Mutating a nanobody against a Kineosporia DUF4262 protein

The target was a DUF4262 domain-containing protein from Kineosporia.

Target sequence: MCLRCAGWSDAELLAKSRHDIEVHGWGFVHVEGGESAAFTYTVGLTRFHGHPELLVSGLEAEPAAGLLDDLAEDVQGGLRLAEGDRLGEECCPAHQLQLVEVEDPRRLAQAQQIYASSAGLVPALQVVYTDDRGRWPWEPAWAAGHWCQPVFGRPQRP

Starting nanobody, numbered sequentially along the chain: EVQLVESGGGVVQPGGSLRLSCAASGFTFSEAYMYWYRQAAGIERELIASILTDGRTSYVDSVKGRFTISRDNSENTMYLQMNSLRAEDTGLYYCAKLVLTTDPSGLFITISLYWGQGTLVTVSS

This is the structural model for those sequences.
């Protein structure tokens, strides 16, 4: 049963999500793309695990949530990610990730709405991924015709 | 049917002011999260201001201190007061309504935006 179809308002849906996130430790927001690239981010990592939220752009909802959930589980287990960190196996350049600080964390509107405080905005790191040839989206050779992956910060280049 | 109708755009000199309005219908306005976006020629729409159901507001740095978002729930209308306008503020200004769903667990929220048609603001000397 769709809660929206049962007549739930936006405020009621967000209140339910806040409660369920408090029980679980994190949740996800997927922002549908339209004319710009979609993006997905976590909500709750800052509040319950002392870690910036994680964001990925340019992926469909399911693969995005899967990637972020795997990283969030690692954060729960003690992993701490920071700007400039790189993840992935050296043998597999098409599976590399790089963490980039999100310059304007207001992009994570629902995270700010729920957990921003007088201490400041909820911080976030973008998980940037390589294309199928191991190239980063800021490289001149980034292949034409691929999905758009906007980067919301200033990456550390090699 | 959800409708968002922007008005108040026009031509203004640098340093001038404009007040944009967004008339809303087809939903419970007081329960909706509302946004102003703008789009300059050849680039993607950018979020510039938001206003929550409890009146909290947020702004992108480039407009902070110059623009003020507000809402009047009795008139189902959102406003954008734009002061100290600059040439780079030229563009098509859209109001937007958050459209959201969540799965039964509450752990996965999907959002999109319902858009108005936009109102043009031109800042020229």
């Amino acid at each position: 049963m769709c809660l929206r179809c049962a007549g739930w308002s936006d405020a009621e849906l967000l209140a339910k999500s806040r409660h369920d996130i408090e029980v679980h430790g994190w949740g996800f927001v997927h922002v549908e793309g339209g004319e710009s690239a979609a993006f997905t981010y976590t909500v709750g990592l800052t509040r319950f695990h002392g870690h910036p939220e994680l964001l990925v752009s340019g992926l469909e909802a399911e693969p995005a949530a899967g990637l972020l959930d795997d990283l969030a589980e690692d954060v729960q287990g003690g992993l701490r990610l920071a700007e400039g960190d790189r993840l992935g196996e050296e043998c597999c350049p098409a599976h590399q990730l790089q963490l980039v600080e999100v310059e304007d964390p207001r992009r994570l509107a629902q995270a700010q709405q729920i957990y921003a405080s007088s201490a400041g905005l909820v911080p976030a790191l973008q998980v940037v991924y390589t294309d199928d040839r191991g190239r980063w989206p800021w490289e001149p050779a980034w292949a034409a015709g691929h999905w758009c992956q906007p980067v919301f910060g200033r990456p550390q280049r090699p | 049917e959800v409708q968002l109708v922007e008005s108040g755009g026009g031509v203004v000199q640098p340093g001038g002011s404009l007040r944009l309005s967004c008339a809303a219908s087809g939903f419970t306005f007081s329960e909706a999260y509302m946004y102003w976006y703008r789009q300059a020629a050849g680039i993607e729409r950018e979020l510039i201001a938001s206003i929550l159901t409890d009146g909290r507001t947020s702004y992108v740095d480039s407009v902070k201190g110059r623009f003020t978002i507000s809402r009047d729930n009795s008139e189902n209308t959102m406003y954008l007061q734009m002061n100290s306008l600059r040439a780079e503020d030229t563009g098509l200004y859209y109001c937007a309504k958050l459209v959201l769903t969540t799965d039964p667990s509450g752990l996965f929220i999907t959002i999109s935006l319902y858009w108005g048609q936009g109102t043009l603001v031109t800042v020229s000397s």

All structures and effects on binding were predicted by computer, not measured.

The first round changed Leu100 to Tyr in the nanobody's CDR3, and the mutation was predicted to be harmful. The leucine had rested against the target's Asp10, Leu13 and Leu14 while its backbone hydrogen-bonded to Arg4. With tyrosine, the nanobody could not be placed reliably. A larger ring with a polar tip may have suited this partly hydrophobic patch less well, and the starting design was kept.

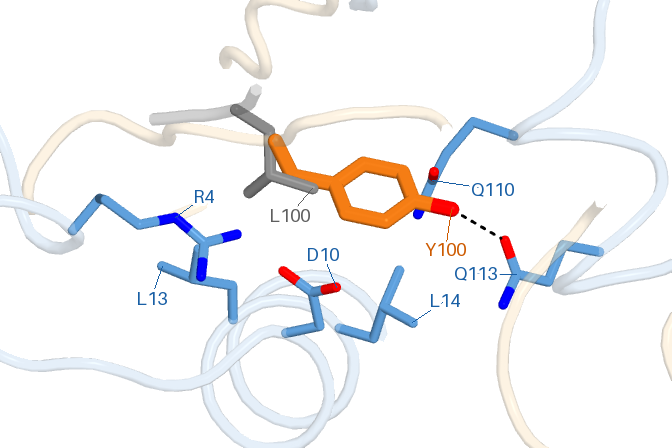
Leu100 to Tyr, with the old side chain in gray, the new one in orange, and target residues including Arg4, Asp10, Leu13 and Leu14 in blue. In every panel, a dashed line is a polar contact in that particular model; the text counts only contacts that most of the models share.

Round two combined Glu31 to Arg in CDR1 with Pro104 to Ala and Ile109 to Leu in CDR3. This variant was predicted to bind far worse and was dropped. Glu31 had only grazed the target, and the backbone of Pro104 had hydrogen-bonded to target Lys16. Ile109 had touched the target's Ser17 and Val29 and paired, backbone to backbone, with Phe28 and His30. Beta-branched residues such as isoleucine favor strands, so leucine might have weakened that pairing, but no dependable structure emerged and no single mutation could be blamed.

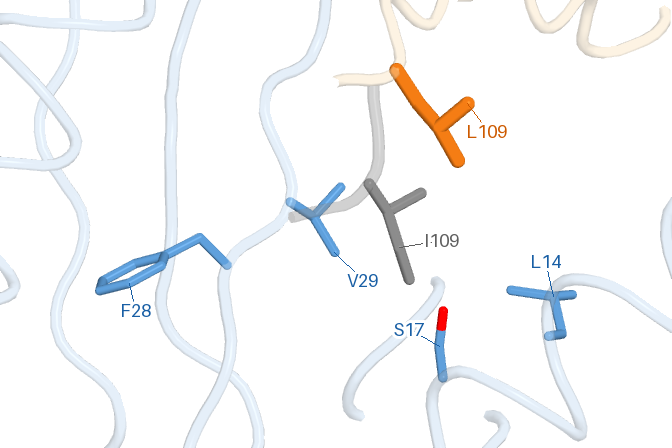
Ile109 to Leu, overlaid on the earlier pose, with target Leu14, Ser17, Phe28 and Val29.

Next came Glu31 to Tyr in CDR1, with Leu100 to Tyr and Leu107 to Met in CDR3, a set predicted to be very harmful. Leu107 had lain against the target's Asp20, Ile21 and His24 and formed a backbone hydrogen bond with Phe28. The variant's own contacts were too uncertain to read. Since the decline exceeded that of Tyr100 alone, one or both of the other mutations probably added to it.

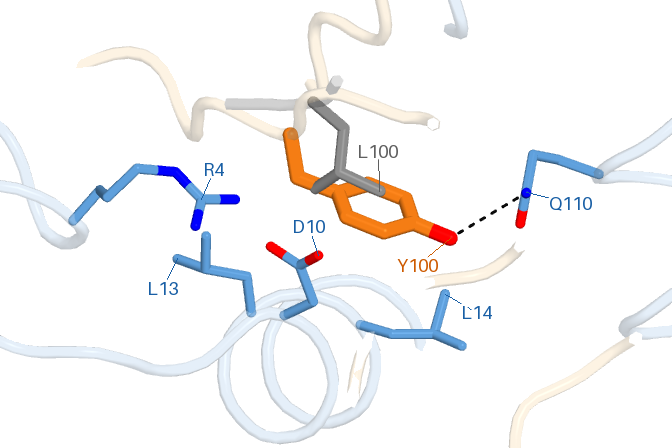
Leu100 to Tyr among target Arg4, Asp10, Leu13, Leu14 and Gln110.

In round four, Ala32 to Tyr in CDR1 was predicted to be helpful. The alanine had made no lasting contact, whereas the tyrosine reached the target's Arg4, whose long side chain and flat charged end make a good partner for an aromatic ring. The neighboring binder residues Glu31 and Tyr33 also gained backbone hydrogen bonds to target Asp10, although Ile111 in CDR3 lost touch with target Val29. The larger side chain seemed to help seat CDR1, and this became the best design so far.

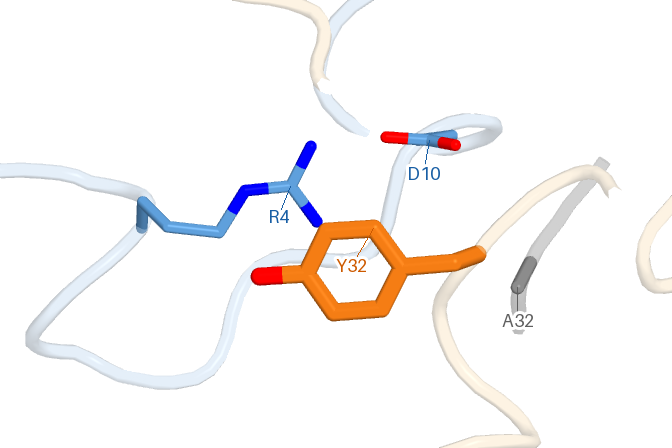
Ala32 to Tyr beside target Arg4 and Asp10.

Round five added Leu52 to Tyr in CDR2 and Thr101 to Asp in CDR3. The result was predicted to bind much worse, so neither was retained. Unlike the threonine, Asp101 met the target's Arg4 and hydrogen-bonded to its backbone. However, Leu52 had leaned on target Gln113, while Tyr52 only brushed Arg106 and Ala109, and the new hydrogen bonds from CDR1 to target Asp10 disappeared. Those losses may have outweighed the local gain.

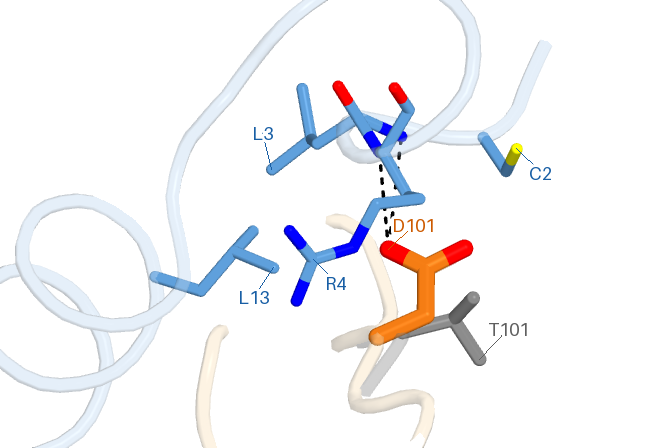
Thr101 to Asp with target Cys2, Leu3, Arg4 and Leu13.

The sixth round tried Tyr33 to Asn in CDR1, along with Leu100 to Trp and Ile109 to Trp in CDR3. Together they were predicted to be very harmful. Tyr33 had contacted the target's Asp10, Leu14 and Gln113, a span that a small asparagine would struggle to cover. The tryptophans may also have been too bulky for the places beside target Leu13 and Val29. With no trustworthy pose these remained guesses, and the design from round four stood.

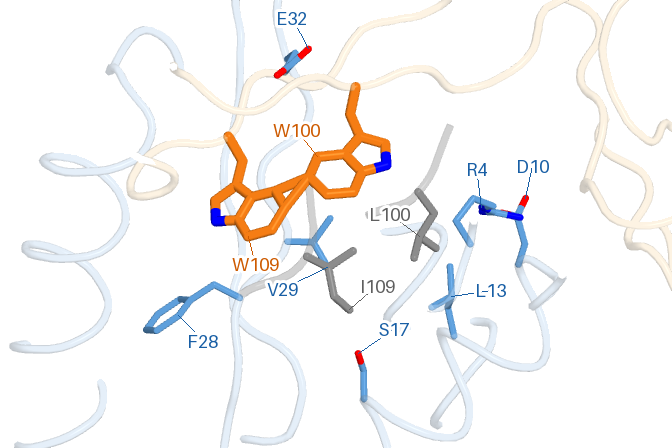
Leu100 to Trp and Ile109 to Trp, superimposed on the earlier pose, with target residues including Asp10, Leu13, Ser17 and Val29.

Round seven changed Tyr33 to Ile in CDR1, Leu52 to Tyr in CDR2 and Phe108 to Leu in CDR3, and the variant was predicted to bind better. The nanobody shifted on the target. Ile33 gave up the tyrosine's hydrogen bonds and settled against target Ala109 and Gln113, while Tyr52 covered target Gln112 as well as Gln113. Leu108 kept the hydrophobic contacts with the target's Phe28, Ala61 and Ala65 but no longer reached His30.

In the new pose, the binder's Leu47 and Ser58 met target Arg106, and its Leu98 met target Gln110. In exchange, CDR1 lost contacts with the target's Arg4, Ser9 and Asp10. A closer fit along the helix bearing Gln113 plausibly explained the gain, though no one mutation could take the credit. All three were carried forward.

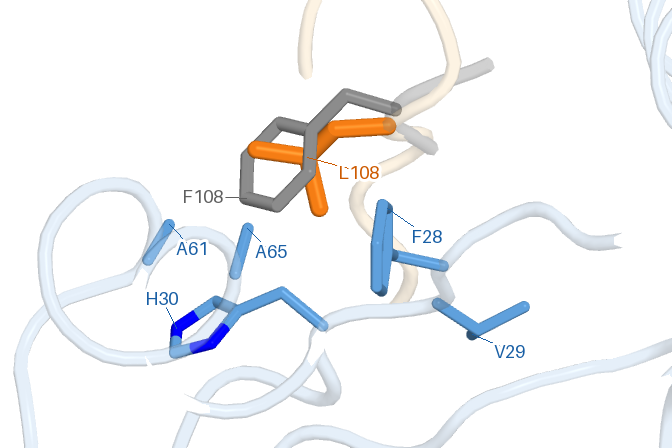
Phe108 to Leu with target Phe28, Val29, His30, Ala61 and Ala65.

In round eight, Tyr52 to Leu in CDR2 accompanied Leu107 to Val and Thr110 to Lys in CDR3. The combination was predicted to bind far worse than the best design so far. The smaller side chains could have loosened the hold of position 52 on target Gln112 and Gln113, and of position 107 on target Asp20, His24 and Phe28. Thr110 had sat by the target's His30 and Glu32, but any attraction between lysine and that glutamate did not rescue the variant, whose placement was uncertain.

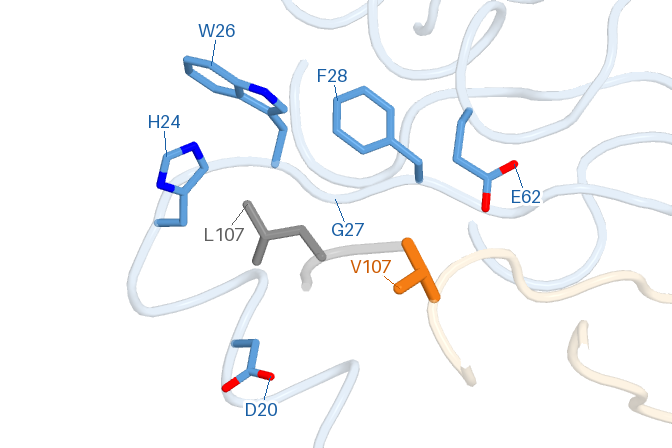
Leu107 to Val, laid over the earlier pose, with target residues including Asp20, His24 and Phe28.

Round nine paired Ser58 to Thr in CDR2 with Leu100 to Tyr in CDR3. The pair was predicted to be harmful and was set aside. Thr58 touched target Arg106 as the serine had. Tyr100 still lay against the target's Asp10, Leu13 and Leu14 but lacked the backbone hydrogen bond to Arg4, and binder Leu98 parted from target Gln110. Given the first round, the tyrosine was the likelier cause.

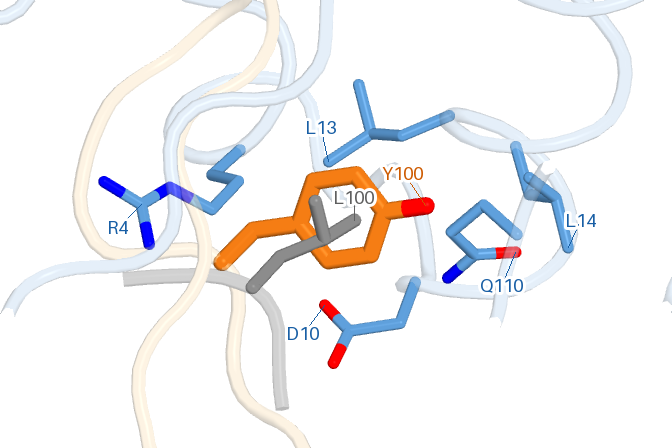
Leu100 to Tyr shown with target Arg4, Asp10, Leu13, Leu14 and Gln110.

The tenth round changed only Ile33 to Gln in CDR1, which was predicted to be very harmful. Isoleucine had fitted against the target's Ala109 and Gln113, and with glutamine no reliable binding pose was found. This suggested that the spot favored a compact nonpolar side chain over a flexible amide, which is costly to remove from water.

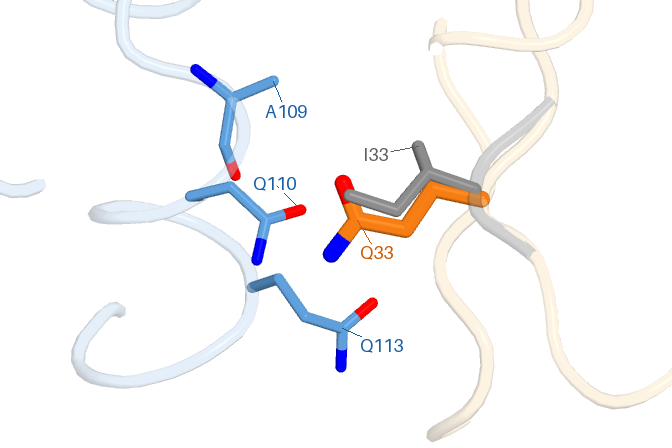
Ile33 to Gln, overlaid on the earlier pose, with target Ala109, Gln110 and Gln113.

Round eleven brought Ser58 to Thr in CDR2 together with Leu98 to Glu in CDR3. This design was predicted to bind far better. Leu98 had merely rested on target Gln110, whereas Glu98 hydrogen-bonded to it, a carboxylate being a good acceptor for a glutamine amide. Thr58 preserved the contact with target Arg106, and binder Glu31 picked up target Ala11. The new hydrogen bond was the most visible explanation, but neither mutation was tested alone. Both passed into the best design so far.

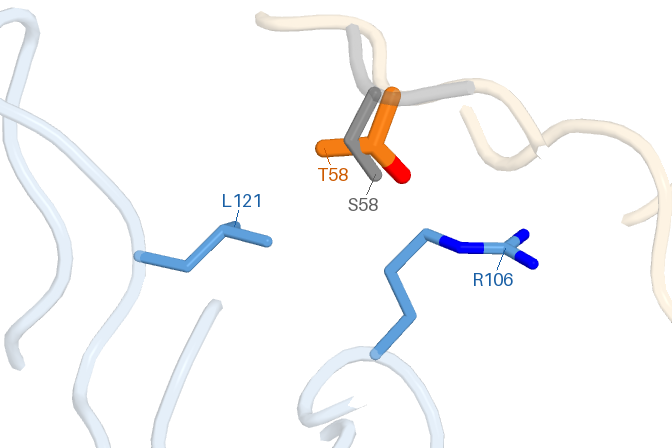
Ser58 to Thr with target Arg106 and Leu121.

For round twelve, Thr53 to Ile in CDR2 and Thr110 to Ile in CDR3 were predicted to be harmless as a pair, with no clear benefit. Ile53 lost the threonine's side-chain hydrogen bond to target Gln113 but kept the backbone bond and the packing. Ile110 extended its reach from target Glu32 to His30 and Ala61 as well. Small gains and losses may have cancelled, and both threonines stayed.

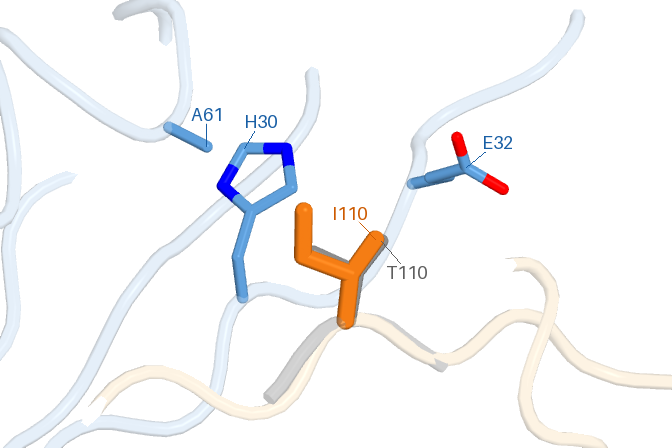
Thr110 to Ile with target His30, Glu32 and Ala61.

Round thirteen combined Thr53 to Ile in CDR2 with Val99 to Ile and Thr101 to Asp in CDR3. The variant was predicted to bind about as well as before and was not adopted. Ile53 again gave up a hydrogen bond, and position 99 hardly engaged the target in either form. Thr101 had hydrogen-bonded to target Glu32, whereas Asp101 put a like charge beside it. Binder Tyr32 gained a hydrogen bond to target Asp10, but the contacts did not fully explain why the changes were tolerated.

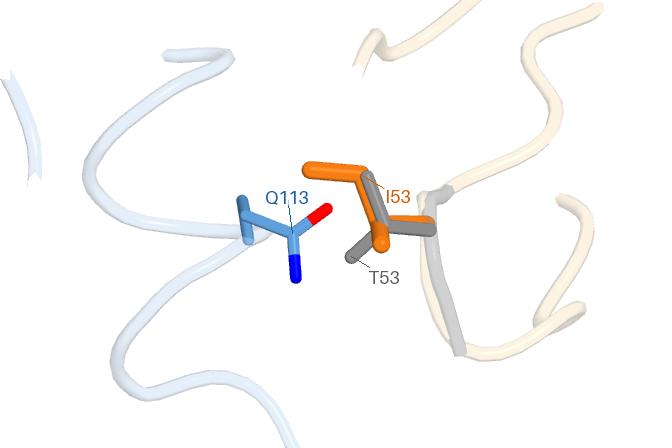
Thr53 to Ile beside target Gln113.

Leu100 to Asp in CDR3, the mutation of round fourteen, was predicted to be very harmful. The leucine had nestled against the target's Asp10, Leu13 and Leu14, with backbone hydrogen bonds to Arg4 and Asp10. Aspartate made only glancing contact with target Arg4 and Leu13. A short, negative side chain was probably a poor match for two leucines and another aspartate, so Leu100 remained.

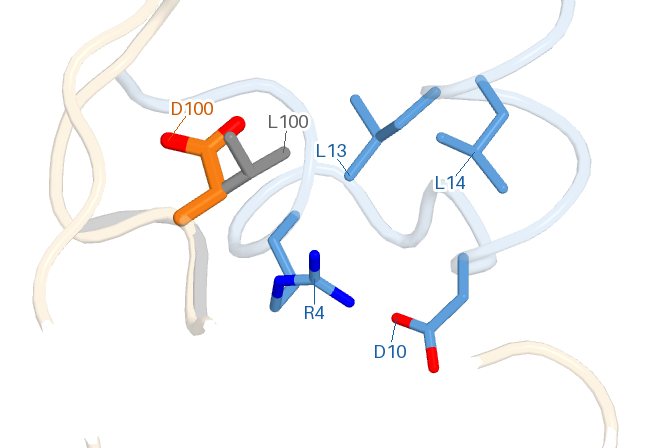
Leu100 to Asp with target Arg4, Asp10, Leu13 and Leu14.

Round fifteen changed Leu100 to Ile, Thr102 to Tyr and Ser105 to Ile, all in CDR3, and the variant was predicted to bind worse. Where Thr102 had only skimmed the target, Tyr102 reached its Leu13, Lys16 and Ser17 and hydrogen-bonded to Asp20. Position 105 made little contact either way. However, Ile100 no longer packed against target Asp10 or Leu13, framework Leu47 let go of target Arg106, and Thr101 lost its hydrogen bond to target Glu32. These losses apparently outweighed the tyrosine's new contacts.

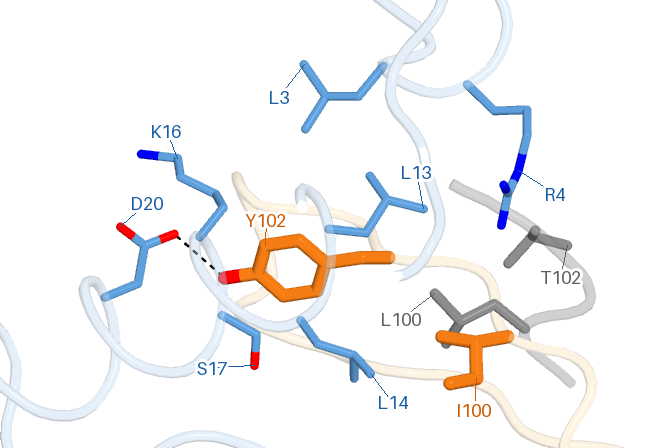
Leu100 to Ile and Thr102 to Tyr with target residues including Arg4, Leu13, Leu14, Lys16, Ser17 and Asp20.

The best design overall came from round eleven and was predicted to bind far better than the start, with a confidently modelled interface. It carried Ala32 to Tyr, Tyr33 to Ile, Leu52 to Tyr, Ser58 to Thr, Leu98 to Glu and Phe108 to Leu.

Final sequence: EVQLVESGGGVVQPGGSLRLSCAASGFTFSEYIMYWYRQAAGIERELIASIYTDGRTTYVDSVKGRFTISRDNSENTMYLQMNSLRAEDTGLYYCAKEVLTTDPSGLLITISLYWGQGTLVTVSS

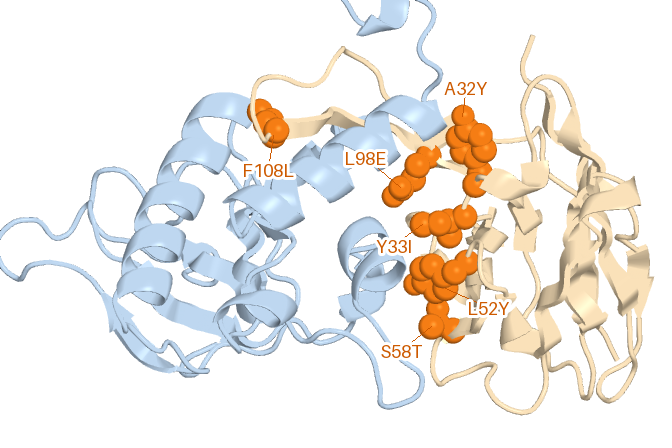
The whole final complex, with the target in pale blue, the nanobody in pale orange and the side chains that differ from the start as orange spheres.

Against this target, the predictions favored a CDR3 whose Leu107, Ile109 and Ile111 paired through their backbones with the target stretch from Phe28 to Glu32, with a hydrophobic residue at 108 facing target Phe28, Ala61 and Ala65. They also favored leucine at binder position 100, against target Leu13 and Leu14, and tyrosine over alanine at 32. Along the target helix from Arg106 to Gln113, the preferred binder combined a nonpolar Ile33, an aromatic Tyr52, a small Thr58 and a hydrogen-bonding Glu98, although each arrived alongside other mutations. The clearest things to avoid were tyrosine or aspartate at 100 and glutamine at 33. Replacing Leu107 or Ile109 also looked risky, though those mutations were only tested in combinations.